# Editing an antibody against a PadR-domain protein

The target is a Cyclobacteriaceae protein containing the N-terminal domain of a PadR transcription regulator. The binding site combines helical surfaces, short strands and their neighbouring loops.

Target sequence: MKINLQHIEAGIRYFLTEGNEELTPGEKFVLILTSRLLEQQQVISKQEVCDNNQAREATTYGFLKSLENKGFISSNRSNQYYSKSFVSLTEKGLLFKSRLSKYISDTGRNTI

Starting antibody Fv: VH: EVQLVQSGPELKKPGASVKVSCKASGYIFTLYNINWVRQAPGQGLEWMGWINTYTGKPTYADDFKGRFVFSLDTSVSTAYLQISSLKAEDTAVYYCERVHETSNWGQGTLVTVSS VL: DIQVTQSPSSLSASVGDRVTITCITSTDKPQLINWYQQKPGKVPKLLISGTTKLQPGVPSRFSGSGSGTDFTLTISSLQPEDVATYYCLQIYGALSTFGQGTKVEIK

In silico complex, binder last:
């Protein structure tokens, strides 16, 4: 995929303006990261989200917990291990992703 | 109300192709993935794979890599299963399923391959 | 590759009996199990998702549990309407695998 400066600007504008009343920047980033990982997997663990994030594990787990409390993700626990809890996006989480993609696509369409 | 409505039964000869449709309604189609499941007569369920309705990217179980192709038309909220070079052992009911936190199934499409 | 084995392949029990169906996978790595019910001539129905989550409208006599390689579906008090074939679905990474099914009948 060929990315231009308008795509980058659109992503940053969305990140700075959408959902601000509900989500912090850290929460938005972890939600976007989790959504991207789930494009290729049916299930993903909280540990896998942490492994794909450059922030401290405790910070990433904190964002995942906050996202769950706010209704953007849900989790399934393995009976044996808390660290192996799986995450999925709720409909609310999926709608955030959809709005981002629409925003970027609409902006990219206008560059032609 | 979430509904998945599949195309009608097909009778085909070996070597032909078939395209099964699965039309979704009652939800935003691109938010939820579609699974494909096969059940030969008198047999158990076989998971064939899934398609990401947002990216359009299919994933196939090993036994279904090759002649089986998942596709979408998001403008009409429809997923497709195409089977080429049909064989007698492809005779089965083919289901589409939307699964997320809950599950909805199409009614199934019987594909019969006989000479 | 990944194998999923259900046990037993069939069973016959009386109304009110406790029924246990097991699903054994070939890996102990993190995975989830869904449980499906299929009555003759009907489409499959999801009973339990994510190993333990009871689906809306499913009677509370159904429960799921398990970890590692061993997973179970339990019917605490078998009812006549529970006559069906039950399937586990292993969910592991990008792929899933059905068990071969367990046919449940009333004596």
């Amino acid at each position: 995929m060929k990315i231009n400066l308008q795509h980058i600007e659109a992503g940053i504008r969305y990140f700075l303006t959408e959902g601000n009343e509900e989500l912090t920047p850290g929460e938005k980033f972890v939600l976007i990261l989790t959504s991207r990982l789930l494009e290729q997997q049916q299930v993903i663990s909280k540990q896998e989200v942490c492994d794909n994030n450059q922030a401290r594990e405790a910070t990433t787990y904190g964002f995942l917990k906050s996202l769950e409390n706010k209704g953007f993700i849900s989790s399934n626990r393995s009976n044996q291990y808390y660290s192996k809890s799986f995450v999925s996006l709720t409909e609310k989480g999926l709608l955030f992703k959809s709005r981002l993609s629409k925003y970027i696509s609409d902006t990219g369409r206008n560059t032609i | 109300e979430v509904q998945l409505v599949q195309s009608g039964p097909e009778l085909k000869k070996p070597g032909a192709s078939v395209k099964v449709s699965c039309k979704a309604s009652g939800y935003i189609f691109t938010l939820y993935n579609i699974n494909w499941v096969r059940q030969a007569p008198g047999q158990g369920l076989e998971w064939m794979g899934w398609i990401n309705t947002y990216t359009g990217k299919p994933t196939y179980a090993d036994d279904f890599k090759g002649r089986f192709v998942f596709s979408l038309d998001t403008s009409v909220s429809t997923a497709y299963l195409q089977i080429s070079s049909l064989k007698a052992e492809d005779t089965a009911v083919y289901y589409c399923e939307r699964v997320h936190e809950t599950s909805n199934w199409g009614q199934g499409t019987l594909v019969t391959v006989s000479s | 590759d990944i194998q999923v084995t259900q046990s037993p392949s069939s069973l016959s029990a009386s109304v009110g009996d406790r029924v246990t169906i097991t699903c054994i996978t070939s890996t102990d790595k993190p995975q989830l199990i869904n449980w499906y019910q299929q009555k003759p001539g009907k489409v499959p129905k999801l009973l339990i998702s994510g190993t333990t989550k009871l689906q809306p409208g499913v009677p509370s006599r159904f429960s799921g549990s398990g970890s590692g390689t061993d997973f179970t579906l339990t019917i605490s008090s078998l009812q006549p309407e529970d006559v069906a074939t039950y399937y586990c679905l292993q969910i592991y990474g990008a792929l899933s695998t059905f068990g071969q099914g367990t046919k449940v009948e009333i004596k």

The prefixes H: and L: mark the binder's heavy and light chains, and unprefixed residues belong to the target. Numbering is sequential along each chain. All structures and binding effects here are computed and await experimental testing.

At the start, H:L31 and H:Y32 rest against the target's helical L94, while H:Y54 meets K97 and S101. H:W50 and CDR-L3 gather around the loop residue Q42, and L:P30 and L:L32 cover F86 on a strand. Each variant is built from and compared with the baseline, the best design so far.

## H:I28F, H:L31W and L:A94D

Q: How would you describe the impact of H:I28F, H:L31W and L:A94D on binding?

A: Strongly negative, the prediction says, so the baseline stays. Beforehand, H:I28 grazes L95, H:L31 lies against L94 and L95, and the L:A94 backbone hydrogen-bonds to Q41 and Q42. The variant cannot be placed reliably, so crowding of the helix by the new rings is only a guess.

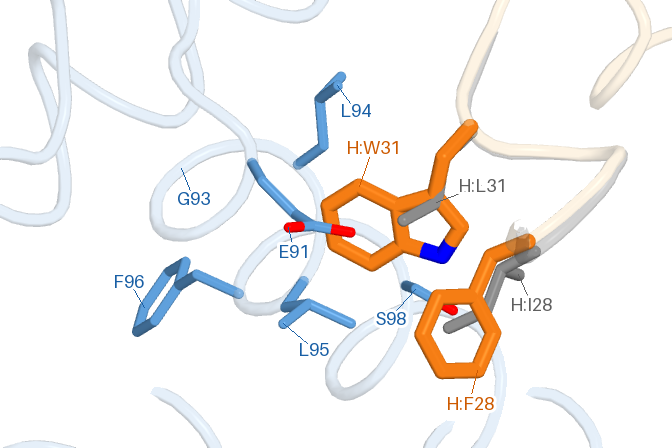
H:L31W and H:I28F are overlaid on the earlier pose near E91, L94, L95 and S98, with old side chains gray, new ones orange and target residues blue. Only one of the repeated predictions is pictured each time, with dashes for its possible hydrogen bonds; only those that persist from model to model count as bonds in the text.

## L:P30R and L:G93L

Q: Could L:P30R and L:G93L cost the binder some of its grip on the target?

A: Yes, the predicted grip loosens, and both edits are dropped. L:R30 meets F86 as proline does, and L:L93 keeps its backbone bond to Q42 and adds another. The contacts do not explain the decline, though replacing rigid proline and flexible glycine may strain the loops.

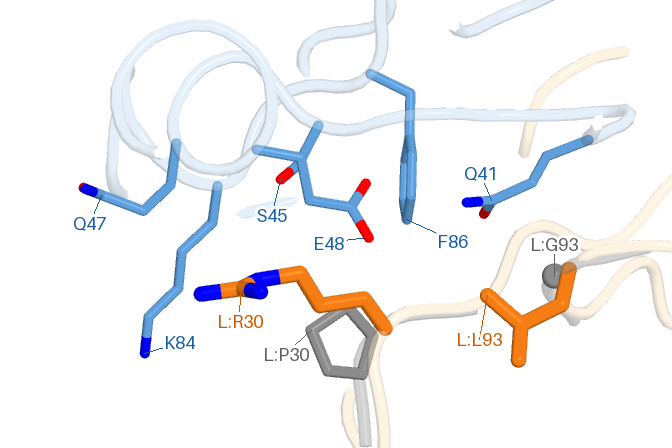
L:P30R and L:G93L are shown with Q41, E48, K84 and F86.

## L:G93D and L:L95H

Q: Should I expect L:G93D and L:L95H to leave binding intact, or change it?

A: Expect a large change for the worse, leaving the baseline in place. Both original residues hold Q42 through their backbones, and the variant has no dependable pose. One possibility is that aspartate is repelled by nearby E48.

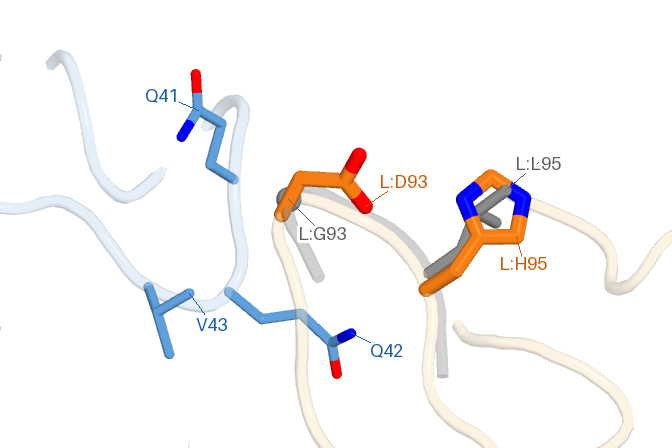
L:G93D and L:L95H appear beside Q41, Q42 and V43.

## L:Q31F and L:G93R

Q: Would you expect L:Q31F and L:G93R to destabilise the binder–target complex?

A: No, the complex is predicted to be stabilised, and both edits carry forward. L:R93 keeps the backbone bond to Q42 and extends a positive charge to form a salt bridge with E48. L:Q31 only brushes F86, and L:F31 only brushes S78, N79 and F86, while H:Y54 loses its packing against K97. The salt bridge is a plausible cause, but the edits are not separated.

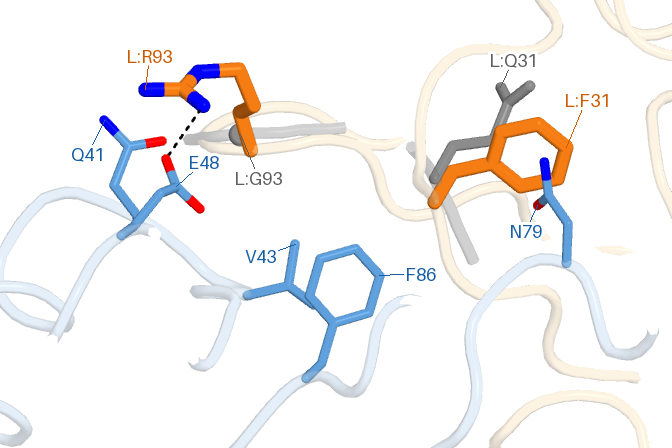
L:G93R and L:Q31F are shown with Q41, E48, N79 and F86.

## H:W50Q and L:R93N

Q: How would you describe the impact of H:W50Q and L:R93N on binding?

A: Very negative, by prediction, so neither is kept. In the baseline, H:W50 spreads across Q40, Q41 and Q42, and L:R93 pairs with E48. The variant's placement is uncertain, but small neutral amides probably replace neither a broad ring nor a charge.

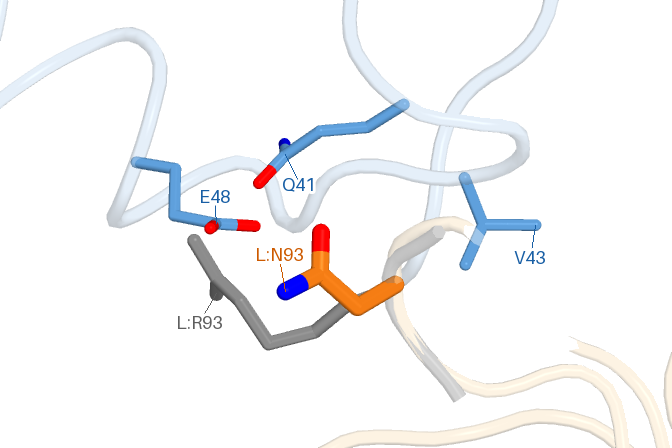
L:R93N is drawn with Q41, V43 and E48.

## H:I28L and L:R93F

Q: Could H:I28L and L:R93F cost the binder some of its grip?

A: Yes, the modelled grip loosens greatly, and the baseline stands. H:L28 skims L95 just as isoleucine does. L:F93 lies against Q41 and F86 and still holds Q42, but loses the E48 salt bridge. Elsewhere, L:F31 gains a backbone bond to S78 and L:G68 loses one to N79. Aromatic packing seems a poor substitute for the charge pair.

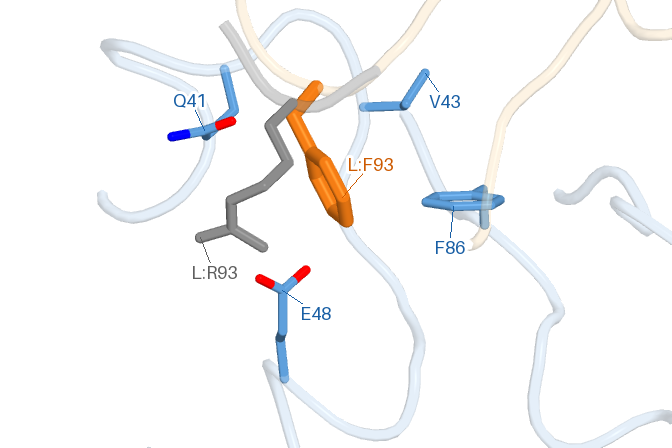
L:R93F appears with Q41, V43, E48 and F86.

## L:R93G and L:A94G

Q: Should I expect L:R93G and L:A94G to leave binding intact, or change it?

A: Change it, much for the worse in the prediction, so both are discarded. Backbone bonds to Q42 survive, but L:G93 cannot pair with E48, and L:G94 loses alanine's backbone bond to Q41. Adjacent glycines may also make the loop too mobile.

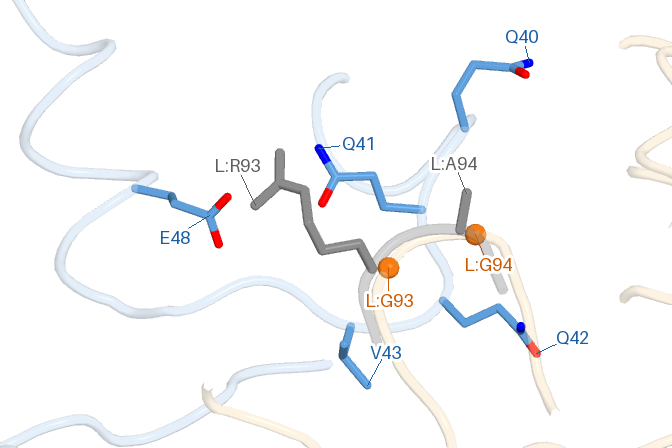
L:R93G and L:A94G are shown with Q41, Q42 and E48.

## L:G50E and L:L95R

Q: Would you expect L:G50E and L:L95R to destabilise the complex?

A: Yes, its computed stability falls, and the baseline is unchanged. L:G50 hardly reaches N76 and R77, whereas L:E50 packs against N76 and hydrogen-bonds to it. L:R95 retains the backbone bond to Q42. These contacts leave the loss unexplained, although neither new charge finds an opposite one on the target.

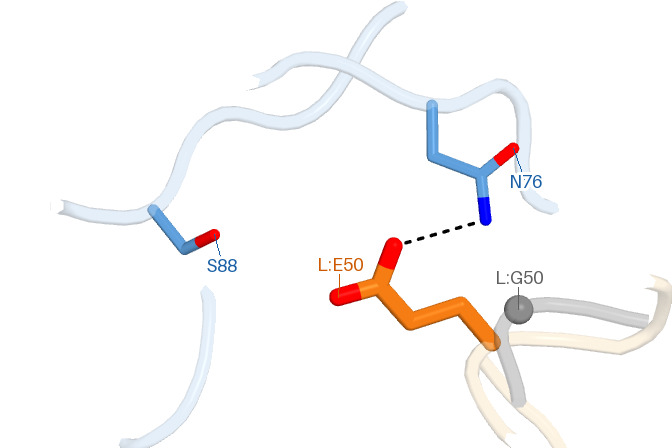
L:G50E is drawn beside N76 and S88.

## H:Y54W and L:A94M

Q: How would you describe the impact of H:Y54W and L:A94M on binding?

A: Positive, according to the prediction, making this the new baseline. H:Y54 only skims K97 and S101, while the larger H:W54 settles against both and hydrogen-bonds to E39. L:M94 trades backbone bonds to Q41 and Q42 for packing against Q41.

Elsewhere, H:L31 reaches S98, H:E101 meets T90 and the L:Y92 backbone bonds to Q42, though H:Y32 loses its bond to E91. Fuller surface contact from either edit or both may explain the gain.

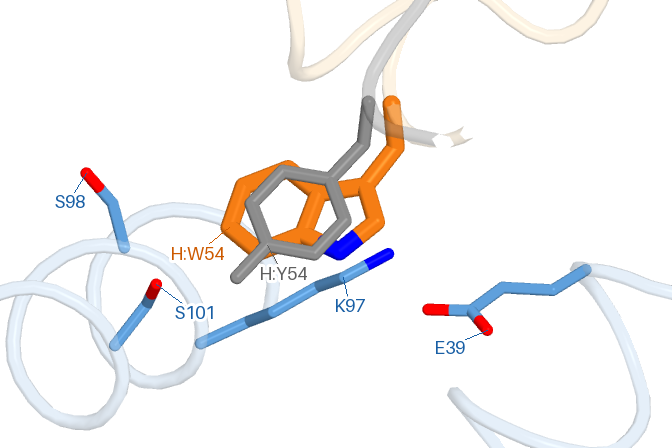
H:Y54W appears with E39, K97, S98 and S101.

## L:K29F, L:T51I and L:Y92L

Q: Could L:K29F, L:T51I and L:Y92L cost the binder some of its grip?

A: No, the predicted grip stays about as before, and the baseline is retained. L:F29 and L:L92 preserve backbone bonds to N79 and Q42, respectively, which may explain the tolerance. L:I51 turns a glancing contact with R77 into packing against R77 and S78, while L:D28 loses its backbone bond to N79.

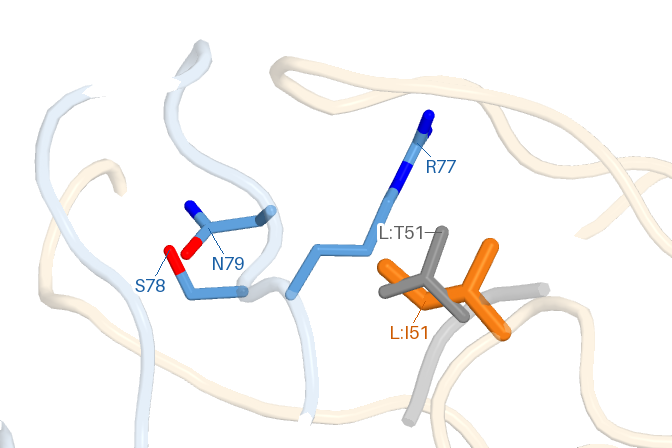
L:T51I is shown with R77, S78 and N79.

## H:Y32M and L:R93V

Q: Should I expect H:Y32M and L:R93V to leave binding intact, or change it?

A: Expect a change for the worse, so neither carries forward. H:M32 covers L94 as tyrosine does, and H:W54 gains packing against E39. L:V93 still touches Q41 and holds the Q42 backbone, but lacks arginine's hydrogen bond to Q41 and salt bridge to E48. Those polar losses probably contribute.

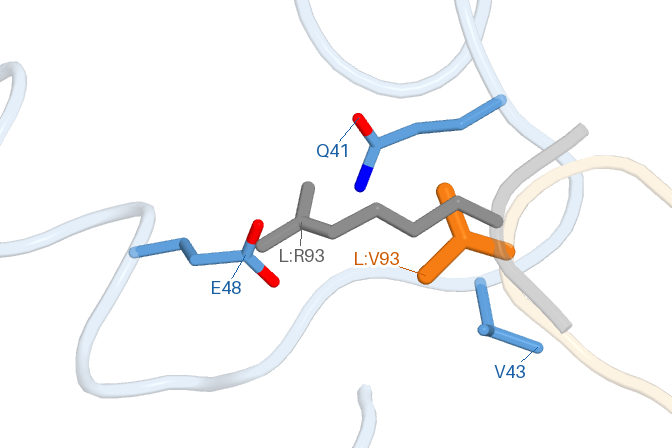
L:R93V is drawn with Q41, V43 and E48.

## H:N52G, L:L32Q and L:Y92R

Q: Would you expect H:N52G, L:L32Q and L:Y92R to destabilise the complex?

A: No, the modelled complex is stabilised, and all three join the baseline. H:G52 gives up asparagine's bond to the E39 backbone, L:Q32 keeps F86 but releases V43 and N76, and L:R92 maintains the backbone bond to Q42.

These contacts do not account for the gain, which may come from a shifted fit. H:W54 now packs against E39, H:E101 hydrogen-bonds to S74 and L:T52 meets R77, although L:D28 and L:G68 lose backbone bonds to the N79–Q80 loop.

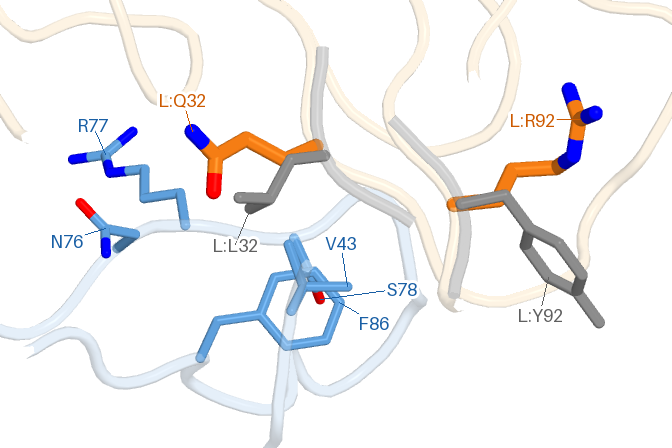
L:L32Q and L:Y92R appear with V43, N76, R77 and F86.

## L:K29R and L:T52E

Q: How would you describe the impact of L:K29R and L:T52E on binding?

A: Negligible, as predicted here, so the baseline stays. L:E52 keeps threonine's packing against R77 and adds a salt bridge to it. L:R29 loses the backbone bond to N79 and merely brushes N79 and Q80. The effects may cancel, or the charge pair may barely repay the cost of shedding water.

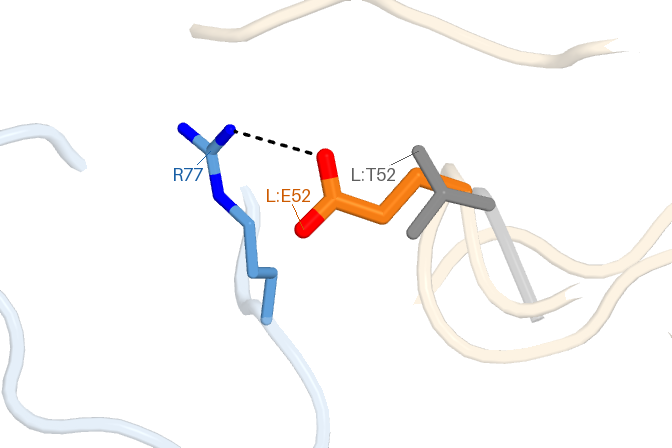
L:T52E is shown beside R77.

## H:W54Y, H:E101Q and L:M94G

Q: Could H:W54Y, H:E101Q and L:M94G cost the binder some of its grip?

A: Yes, the computed grip loosens, and the edits are dropped. H:Y54 keeps E39 but loses K97 and S101, and L:G94 gives up methionine's packing against Q41. H:Q101 preserves the S74 and T90 contacts. Reduced packing is a plausible cause, even though backbone bonds to N79 and Q80 return.

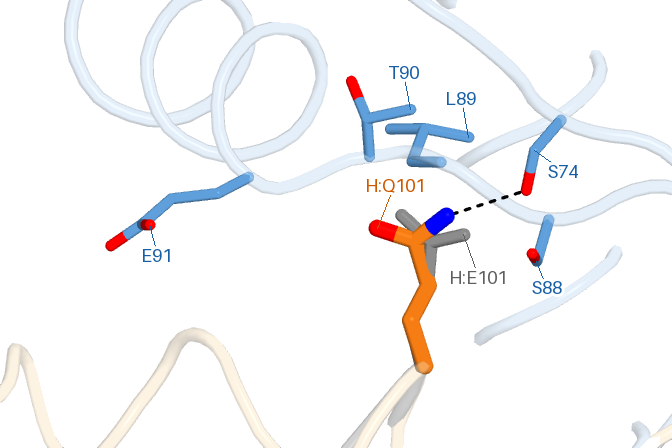
H:E101Q is drawn with S74, S88, T90 and E91.

## H:W54R and L:I91Y

Q: Should I expect H:W54R and L:I91Y to leave binding intact, or change it?

A: Change it, for the worse by prediction, so the baseline holds. H:R54 forms a salt bridge with E39, but loses tryptophan's S101 contact and puts positive charge beside K97. L:Y91 keeps Q42 and adds V43, while L:T52 releases R77. Repulsion and lost packing may outweigh the new contacts.

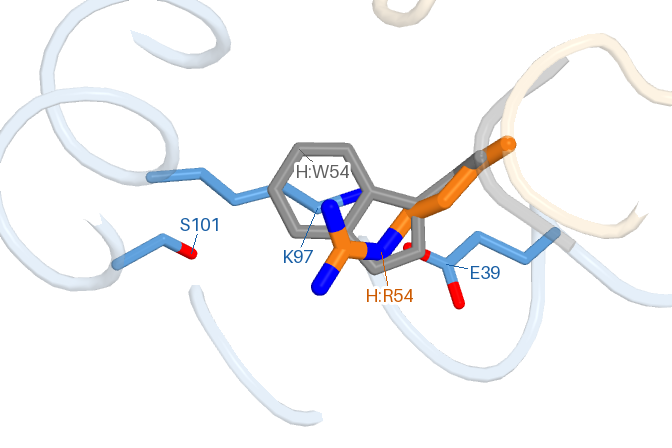
H:W54R appears with E39, K97 and S101.

## The resulting design

The best design carries H:N52G, H:Y54W, L:Q31F, L:L32Q, L:Y92R, L:G93R and L:A94M. It is predicted to bind far better than the start, with moderate confidence in its interface.

Final sequence: VH: EVQLVQSGPELKKPGASVKVSCKASGYIFTLYNINWVRQAPGQGLEWMGWIGTWTGKPTYADDFKGRFVFSLDTSVSTAYLQISSLKAEDTAVYYCERVHETSNWGQGTLVTVSS VL: DIQVTQSPSSLSASVGDRVTITCITSTDKPFQINWYQQKPGKVPKLLISGTTKLQPGVPSRFSGSGSGTDFTLTISSLQPEDVATYYCLQIRRMLSTFGQGTKVEIK

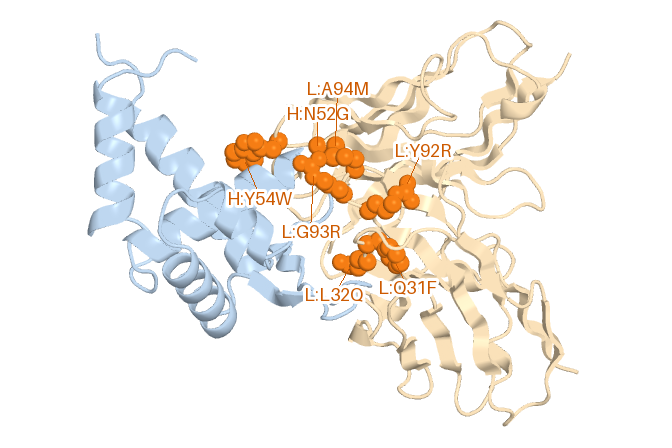
The whole final complex shows the target in pale blue and the binder in pale orange, with side chains that differ from the start as orange spheres.

## What this target wants from a binder

The predictions favor a CDR-L3 whose backbone hydrogen-bonds to Q42, with arginine at L:93. Every variant replacing that arginine fares worse, though each includes another edit. Its E48 salt bridge is absent from the final model, where it packs against and bonds to Q41, so length and hydrogen bonding may matter alongside charge.

They also favor broad packing: tryptophan at H:54 across E39, K97 and S101, tryptophan at H:50 against Q41 and Q42, and methionine at L:94 against Q41. Hydrophobic H:L31 and H:Y32 cover L94, polar H:H100 and H:E101 bond to the L89 backbone and S74, and CDR-L1 lines N79 and F86.

The predictions argue against glycine at L:94, neutral or acidic residues at L:93, and positive charge beside K97, although these lessons all come from combined edits. Variants that add contacts around N76 and R77 need not improve, so a new contact alone is weak grounds to expect tighter binding.